Swapping Side Chains in a Minibinder Against a Shewanella DUF3052 Protein

The surface this binder covers on its target, a DUF3052 family protein from Shewanella, runs along one face of a helix and extends to a loop tryptophan and a patch around a methionine. The binder has 66 residues in three helices, with a loop leading from the second to the third.

Target sequence: MKSSMMLAPTGKPLYAKLGIKEGYSVCLHNAPAHYQQLLGILPPGVMFLPEACWGEDLVHIFTTSAAELAEQLTLHLALMKQDGTIWVSWPKKSARIPSEVNDHVVRSIALPMGLVDNKICAIDDVWTAIKLVIRLENRK

Starting binder sequence: QSADRVEALIERLGLSREQFRRLARETVEEYLEERRRRGPSASFFPNYRAFREEFFAAIERKARQQ

The two are predicted to dock like this:
Amino acid sequence: MKSSMMLAPTGKPLYAKLGIKEGYSVCLHNAPAHYQQLLGILPPGVMFLPEACWGEDLVHIFTTSAAELAEQLTLHLALMKQDGTIWVSWPKKSARIPSEVNDHVVRSIALPMGLVDNKICAIDDVWTAIKLVIRLENRK
Amino acid sequence: QSADRVEALIERLGLSREQFRRLARETVEEYLEERRRRGPSASFFPNYRAFREEFFAAIERKARQQ
Repeated sequence: MKSSMMLAPTGKPLYAKLGIKEGYSVCLHNAPAHYQQLLGILPPGVMFLPEACWGEDLVHIFTTSAAELAEQLTLHLALMKQDGTIWVSWPKKSARIPSEVNDHVVRSIALPMGLVDNKICAIDDVWTAIKLVIRLENRK
Repeated sequence: QSADRVEALIERLGLSREQFRRLARETVEEYLEERRRRGPSASFFPNYRAFREEFFAAIERKARQQ
């Protein structure tokens, strides 16, 4: 039953692990087709934008390319809210998907841009994610 | 403020959303190329406000050349 597969109050749903809150504008880059189903039952007013937009509260970038990652990070750093969240996902080793991207590569690209990482979580059996935010001293 | 600035620029220059996305991506590409040219010792975003100001100025220049 579809409803029985939804979040339980004691199990933290994926949207909450990602920090998606009421009214959030969310931008996605190459997200899996079932991304929204993975999130669980969303707070009111969450809007998904499948292409890069501006002023978003949260962006989630799925990539295996270091060049694409640098491009997407630079773009969203220019256009998103300064207190917004960037999530970057790459394939787990167990997924056996070739990838230039892993946690070390993400940090090597993001830290020089003035971003900091503070959280890692699993998205599903394939994708791991790391959270990036703009350093507090750079948000003025 | 970024959203307000983007919407104001789009409206003032008569851009479609697709045109803005294209110009923004071109501007990002130029930034990354400049960083590669300057070498690994250069700060990629040494001043966040200066980066954003330059970013929007570059988009405006590109739009006027179209």

Every structure and outcome here is a computed prediction, untested by experiment. Each mutant is made from, and compared with, the parent sequence, meaning the best design so far.

1. What happens when F45A puts alanine in the binder's loop? Result: The mutant ranks worse. Binder F45 rests against target L77 and M113, whereas alanine keeps no lasting contact. A methyl group is probably too short to cover this hydrophobic patch.

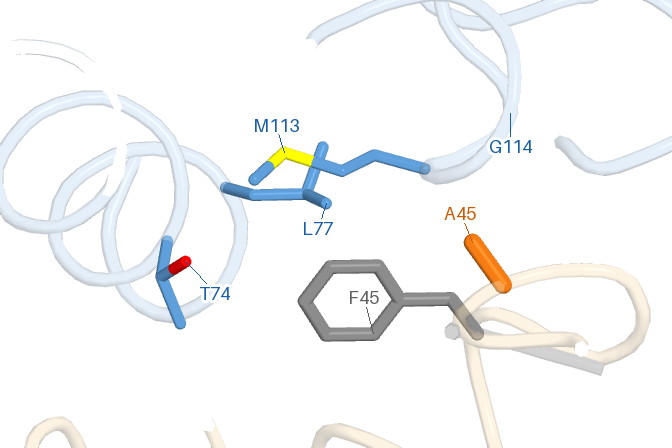
F45A beside target T74, L77, M113 and G114, with the old side chain gray, the new one orange and target residues blue. The close-ups each come from a single predicted structure, whose polar contacts are dashed; only those that persist from model to model count as bonds in the text.

2. How does the design respond to A24W, in binder helix 2? Result: It is a far poorer predicted binder. The alanine only grazes target L75, and with tryptophan the binder cannot be placed reliably. The likely explanation is that the large ring has too little room against the target helix.

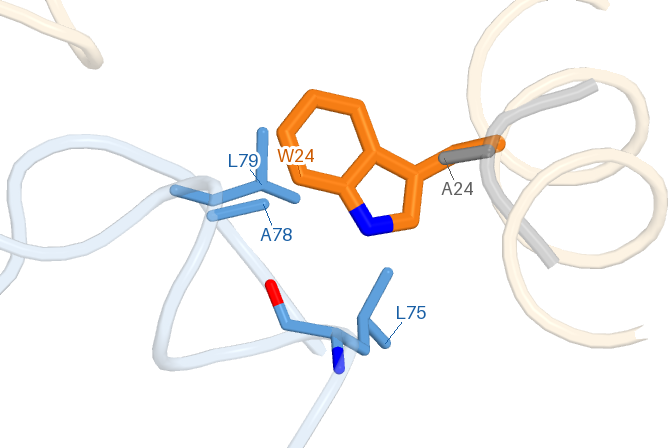
A24W overlaid on the parent sequence's pose, with target L75, A78 and L79.

3. What about A3L, near the start of binder helix 1? Result: This mutant ranks far worse. Alanine lightly brushes target W54 and G55, and the leucine version has no dependable binding arrangement. The longer side chain may be awkward to fit beside this target loop.

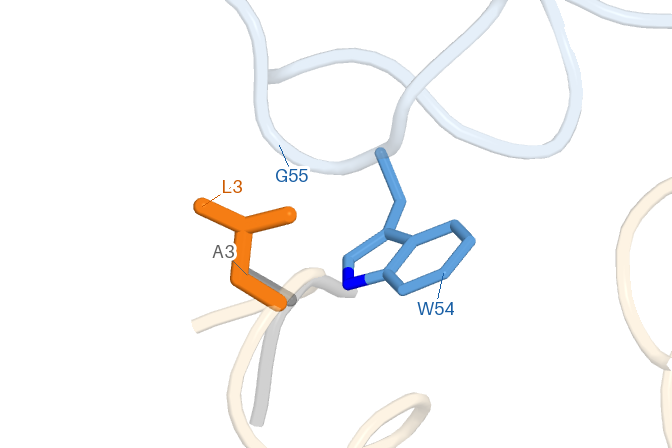
A3L overlaid on the parent sequence's pose, with target W54 and G55.

4. What does a charge reversal, E29R, do in binder helix 2? Result: It gives a far better predicted binder. The glutamate has no persistent partner on the target, but arginine forms a salt bridge with target E71. Replacing a like charge with an opposite one plausibly explains the gain, which comes even though binder E7 stops packing against target W54. E29R joins the parent sequence.

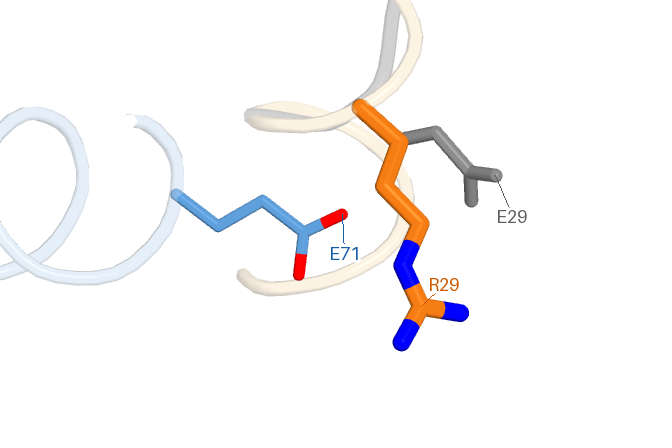
E29R shown with target E71.

5. How does proline fare in the binder's loop, as F44P? Result: The design ranks better. Phenylalanine touches target M113, while proline has no regular contact of its own. Nearby, however, binder P46 now meets target N138, and binder Y48 hydrogen bonds to the backbone of target M113 and G114, giving up its bond to the target L77 backbone and its contact with target Q82. Proline restricts the backbone, so it may shape the loop in a way that suits these neighbors. The parent sequence now carries E29R+F44P.

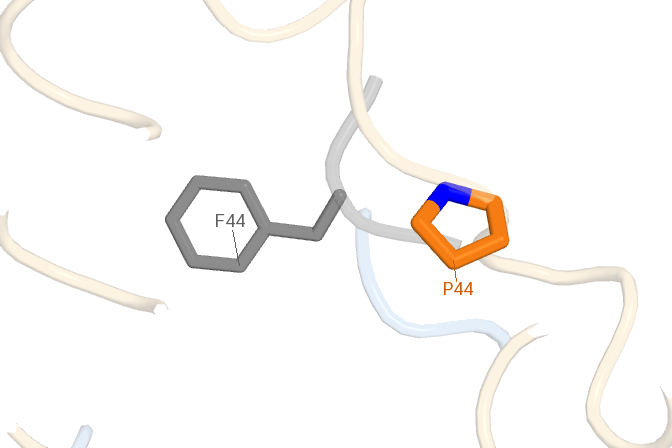
F44P, with the old binder overlaid on the new pose and no target residue near enough to draw.

6. What follows from F45G, at the next position in the binder's loop? Result: The ranking is far worse. The ring that covers target L77 and M113 is gone, and the binder's placement becomes uncertain. Glycine offers no side chain for packing and may also loosen the loop.

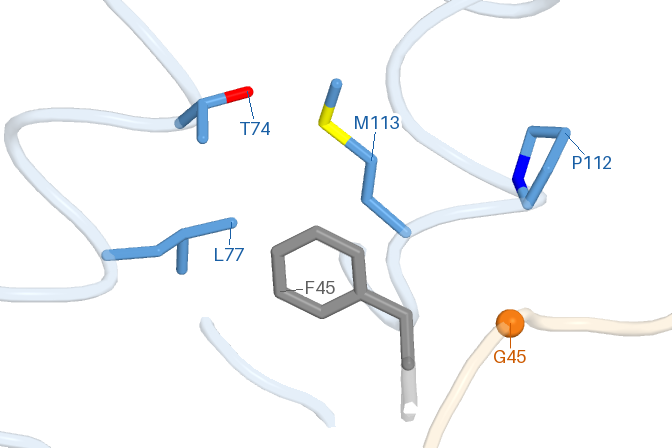
F45G overlaid on the parent sequence's pose, with target T74, L77, P112 and M113.

7. Does adding a hydroxyl through F20Y, in binder helix 2, make a difference? Result: The mutant is a much poorer predicted binder. Binder F20 lies against target W54 and L79, and with tyrosine no trustworthy complex emerges. A hydroxyl in such hydrophobic surroundings probably lacks either space or a hydrogen bond partner.

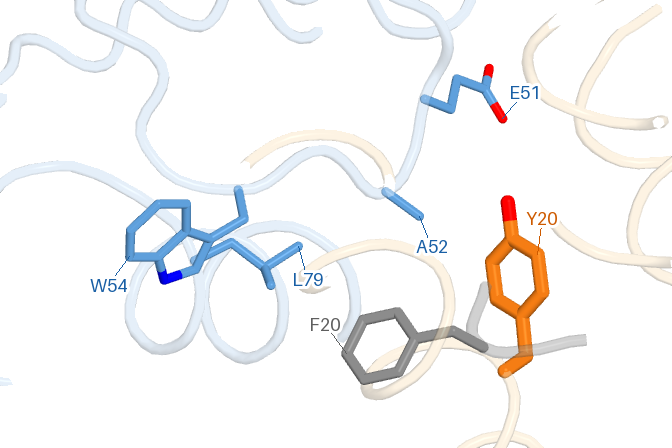
F20Y among target E51, A52, W54 and L79.

8. What is the effect of V6S, in binder helix 1? Result: It ranks worse. Both valine and serine touch target W54, but a small polar group is presumably a poorer match for the ring. Farther away, binder P46 leaves target N138, and binder Y48 trades its bonds to target M113 and G114 for its earlier contacts with target L77 and Q82.

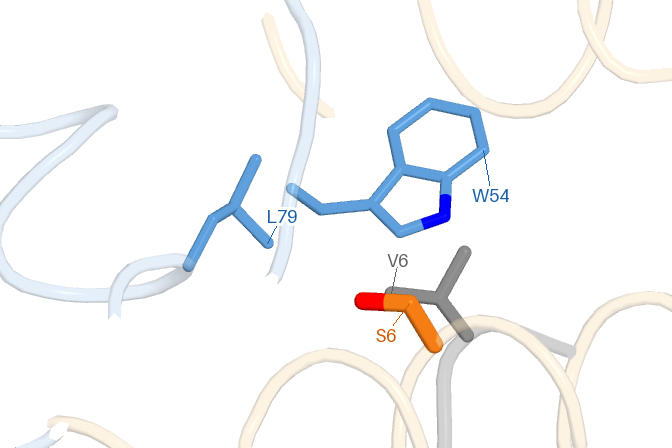
V6S next to target W54 and L79.

9. Turning to binder helix 3, where does F51T rank? Result: Far worse than the parent sequence. Binder F51 spans target T74, L77 and A78, and the threonine mutant finds no clear seat on the target. A short, branched side chain probably cannot cover neighboring turns of the target helix as the ring does.

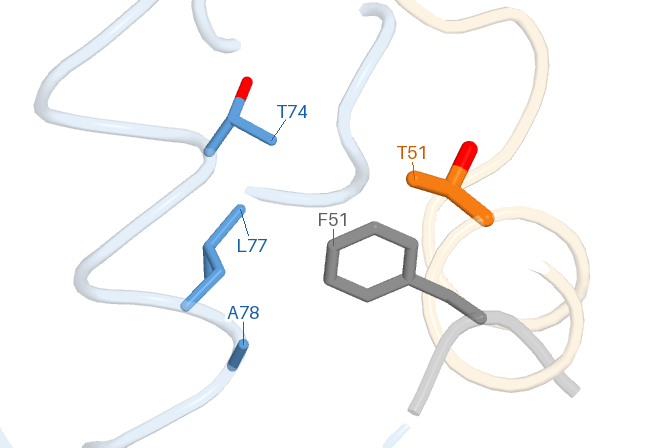
F51T facing target T74, L77 and A78.

10. And if the same binder position takes a long side chain, with F51R? Result: This too is a far poorer predicted binder. In place of the ring's packing against target T74, L77 and A78, there is no reliably modelled interface. Arginine has reach but brings charge to a largely nonpolar spot. Together, the swaps here suggest that both size and hydrophobic character matter.

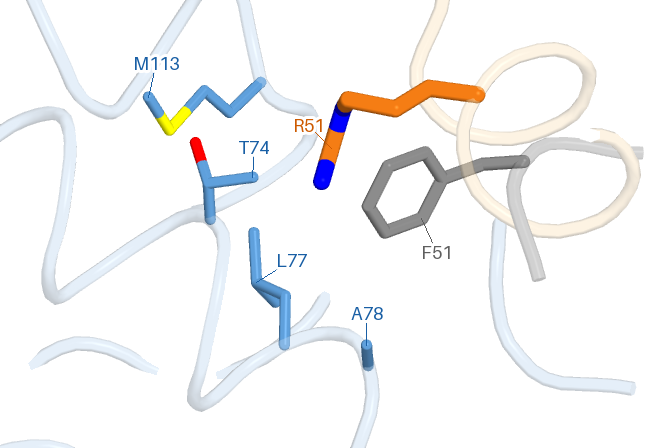
F51R facing target T74, L77, A78 and M113.

11. What comes of L32S, in binder helix 2? Result: The mutant ranks far worse. Leucine contacts target A70 and E71, while serine reaches only the latter. The salt bridge from binder R29 to target E71 also disappears, as do binder R21's bond to the target E51 backbone and binder F45's contact with target L77. The leucine may help seat the whole helix.

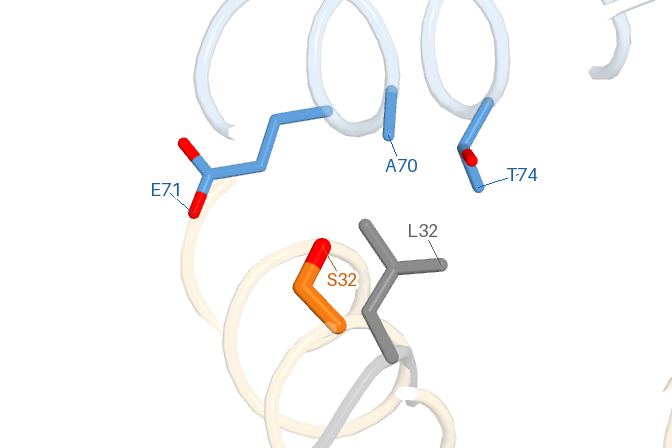
L32S alongside target A70, E71 and T74.

12. Back in the binder's loop, how does F45N compare? Result: Asparagine makes a far poorer predicted binder. The phenylalanine's contact with target L77 and M113 gives way to an uncertain binding position. Alanine, glycine and asparagine all fall short here, although alanine is tried in an earlier parent sequence, which points to a need for hydrophobic bulk.

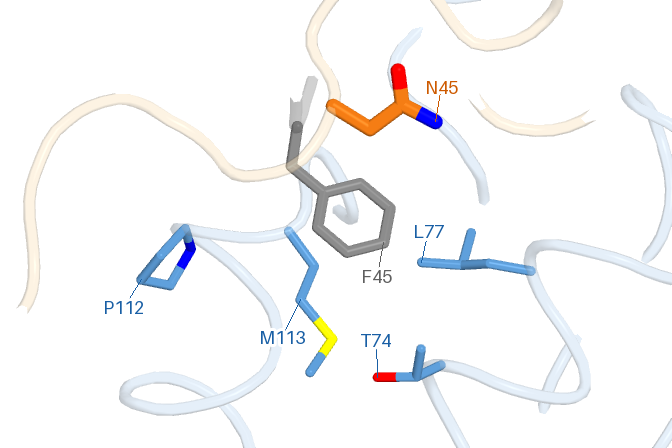
F45N near target T74, L77, P112 and M113.

13. What if one hydrophobic residue replaces another, as in F56M in binder helix 3? Result: The design ranks worse. Phenylalanine leans on target L79, but methionine holds no consistent contact, and binder S2 loses that same leucine. Binder Y48 also loses its bond to target G114. New contacts, including a salt bridge from binder R21 to target E51, apparently do not compensate.

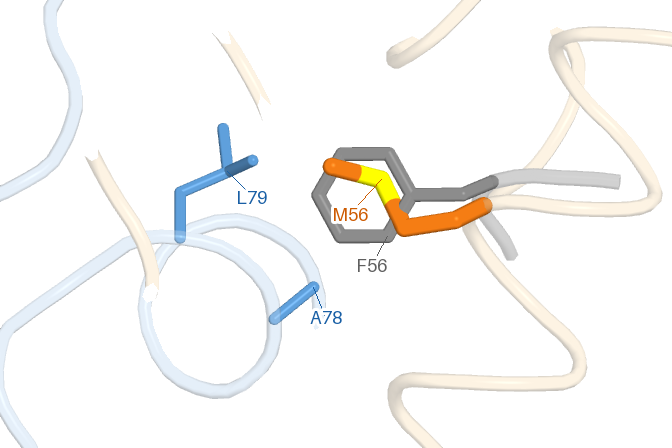
F56M beside target A78 and L79.

14. How does Y31A, in binder helix 2, turn out? Result: It is a poorer predicted binder. Tyrosine sits against target T74, and alanine does not maintain that contact. Binder F45, P46 and Y48 also lose contacts with target L77, N138 and M113, respectively, so the ring may support the loop region as well as touching the target.

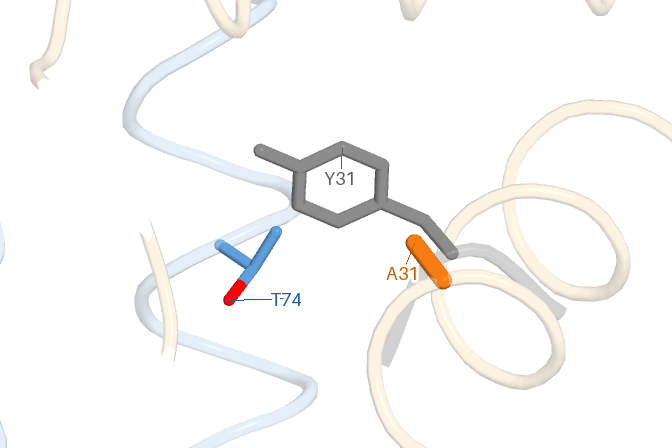
Y31A shown with target T74.

15. What does an aromatic ring do in binder helix 2 when it arrives as R29Y? Result: The mutant ranks worse. Arginine both packs against target E71 and pairs with its charge, whereas neutral tyrosine hardly reaches it. Binder R21 gains a salt bridge with target E51, but binder P46 and Y48 lose the contacts that came with F44P. The missing charge pair is a likely cause of the drop.

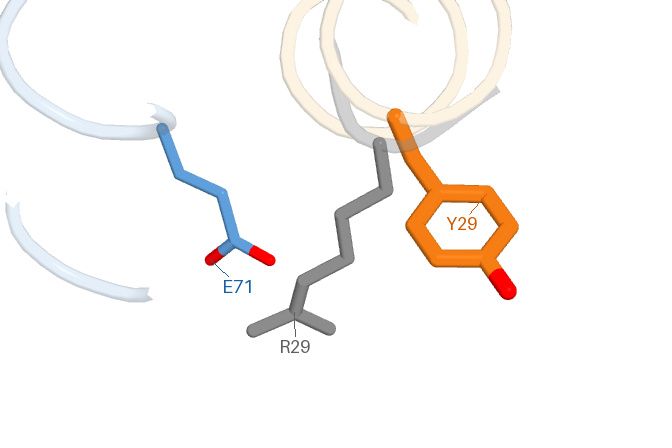
R29Y shown with target E71.

16. Where does F55M, in binder helix 3, leave the design? Result: It becomes a poorer predicted binder. The ring covers target A78 and L79, while methionine retains only the alanine. Binder Y48 returns to its earlier partners, and binder P46 parts from target N138. As at binder position 56, a broad ring seems to suit this surface better than a flexible chain.

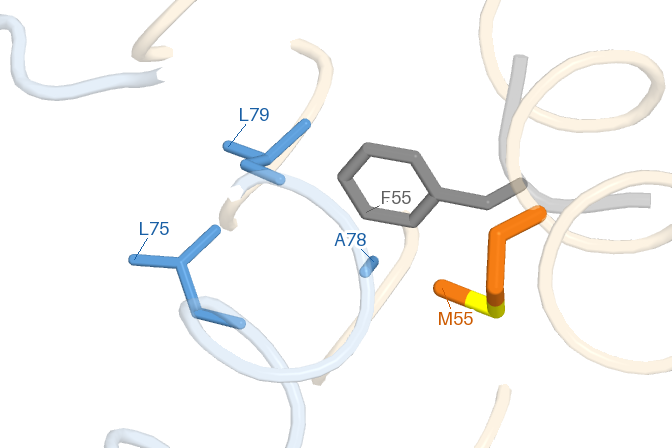
F55M against target L75, A78 and L79.

17. How does R29M, a long but uncharged side chain in binder helix 2, perform? Result: It ranks worse. Methionine keeps the packing against target E71 but cannot form the salt bridge. Binder R25 pairs with that glutamate instead, while binder Y48 loses its bonds to target M113 and G114. With glutamate, tyrosine and methionine all behind arginine, positive charge seems most useful at binder position 29 itself.

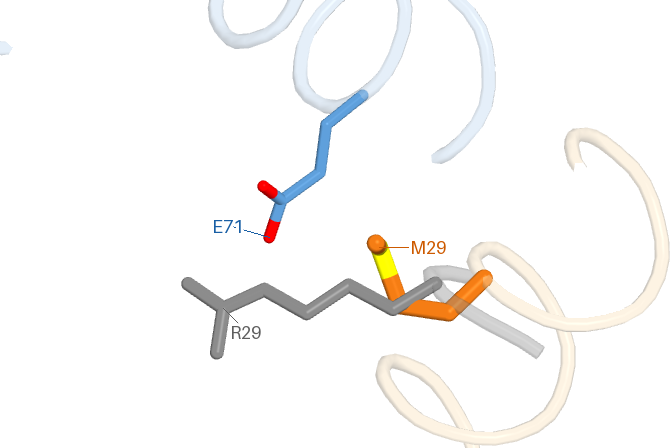
R29M shown with target E71.

18. What does A3L do in binder helix 1 now that the parent sequence carries E29R+F44P? Result: The mutant is a poorer predicted binder, though the drop is smaller than before. Where alanine skims target W54 and G55, leucine settles against the glycine. Binder S2 exchanges its contact with target L79 for a bond to the target M80 backbone, and binder P46 and Y48 lose contacts with target N138 and M113, respectively. Making room for leucine may nudge the binder out of position.

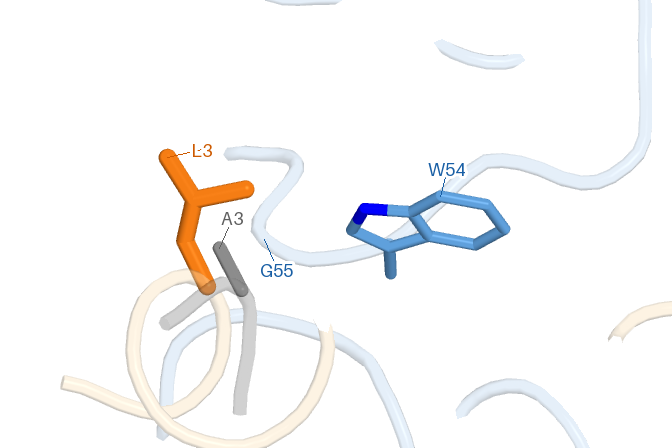
A3L beside target W54 and G55.

The best design overall is E29R+F44P. It ranks far better than the starting sequence, and its interface is predicted with confidence.

Final binder sequence: QSADRVEALIERLGLSREQFRRLARETVREYLEERRRRGPSASPFPNYRAFREEFFAAIERKARQQ

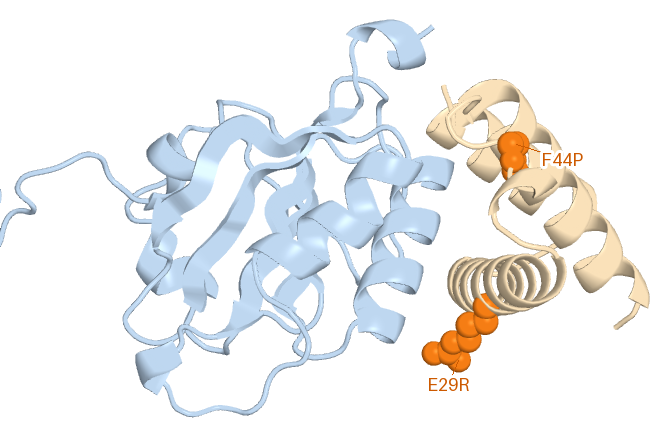
The whole final complex, with the target pale blue, the binder pale orange and the side chains changed by E29R+F44P as orange spheres.

What, then, does this target want from a binder? The predictions favor broad hydrophobic coverage by aromatic rings. Binder F20 lies against target W54 and L79, binder F45 covers target L77 and M113, and binder Y31, F51, F55 and F56 line the stretch from target T74 to L79. Nonpolar aliphatic side chains complete the surface, with binder V6 on target W54 and binder L32 on target A70 and E71.

They also favor arginine at binder position 29, opposite target E71, and proline at binder position 44, which accompanies hydrogen bonds from binder Y48 to the backbone of target M113 and G114. Many poorer mutants lose some of that bonding, but no swap tests the tyrosine directly.

The predictions argue against adding bulk at binder A3 and A24, adding a hydroxyl to binder F20, and placing small or polar side chains at the hydrophobic positions. Even methionine falls short of phenylalanine at binder positions 55 and 56, so the favored side chains there are flat rings as well as nonpolar.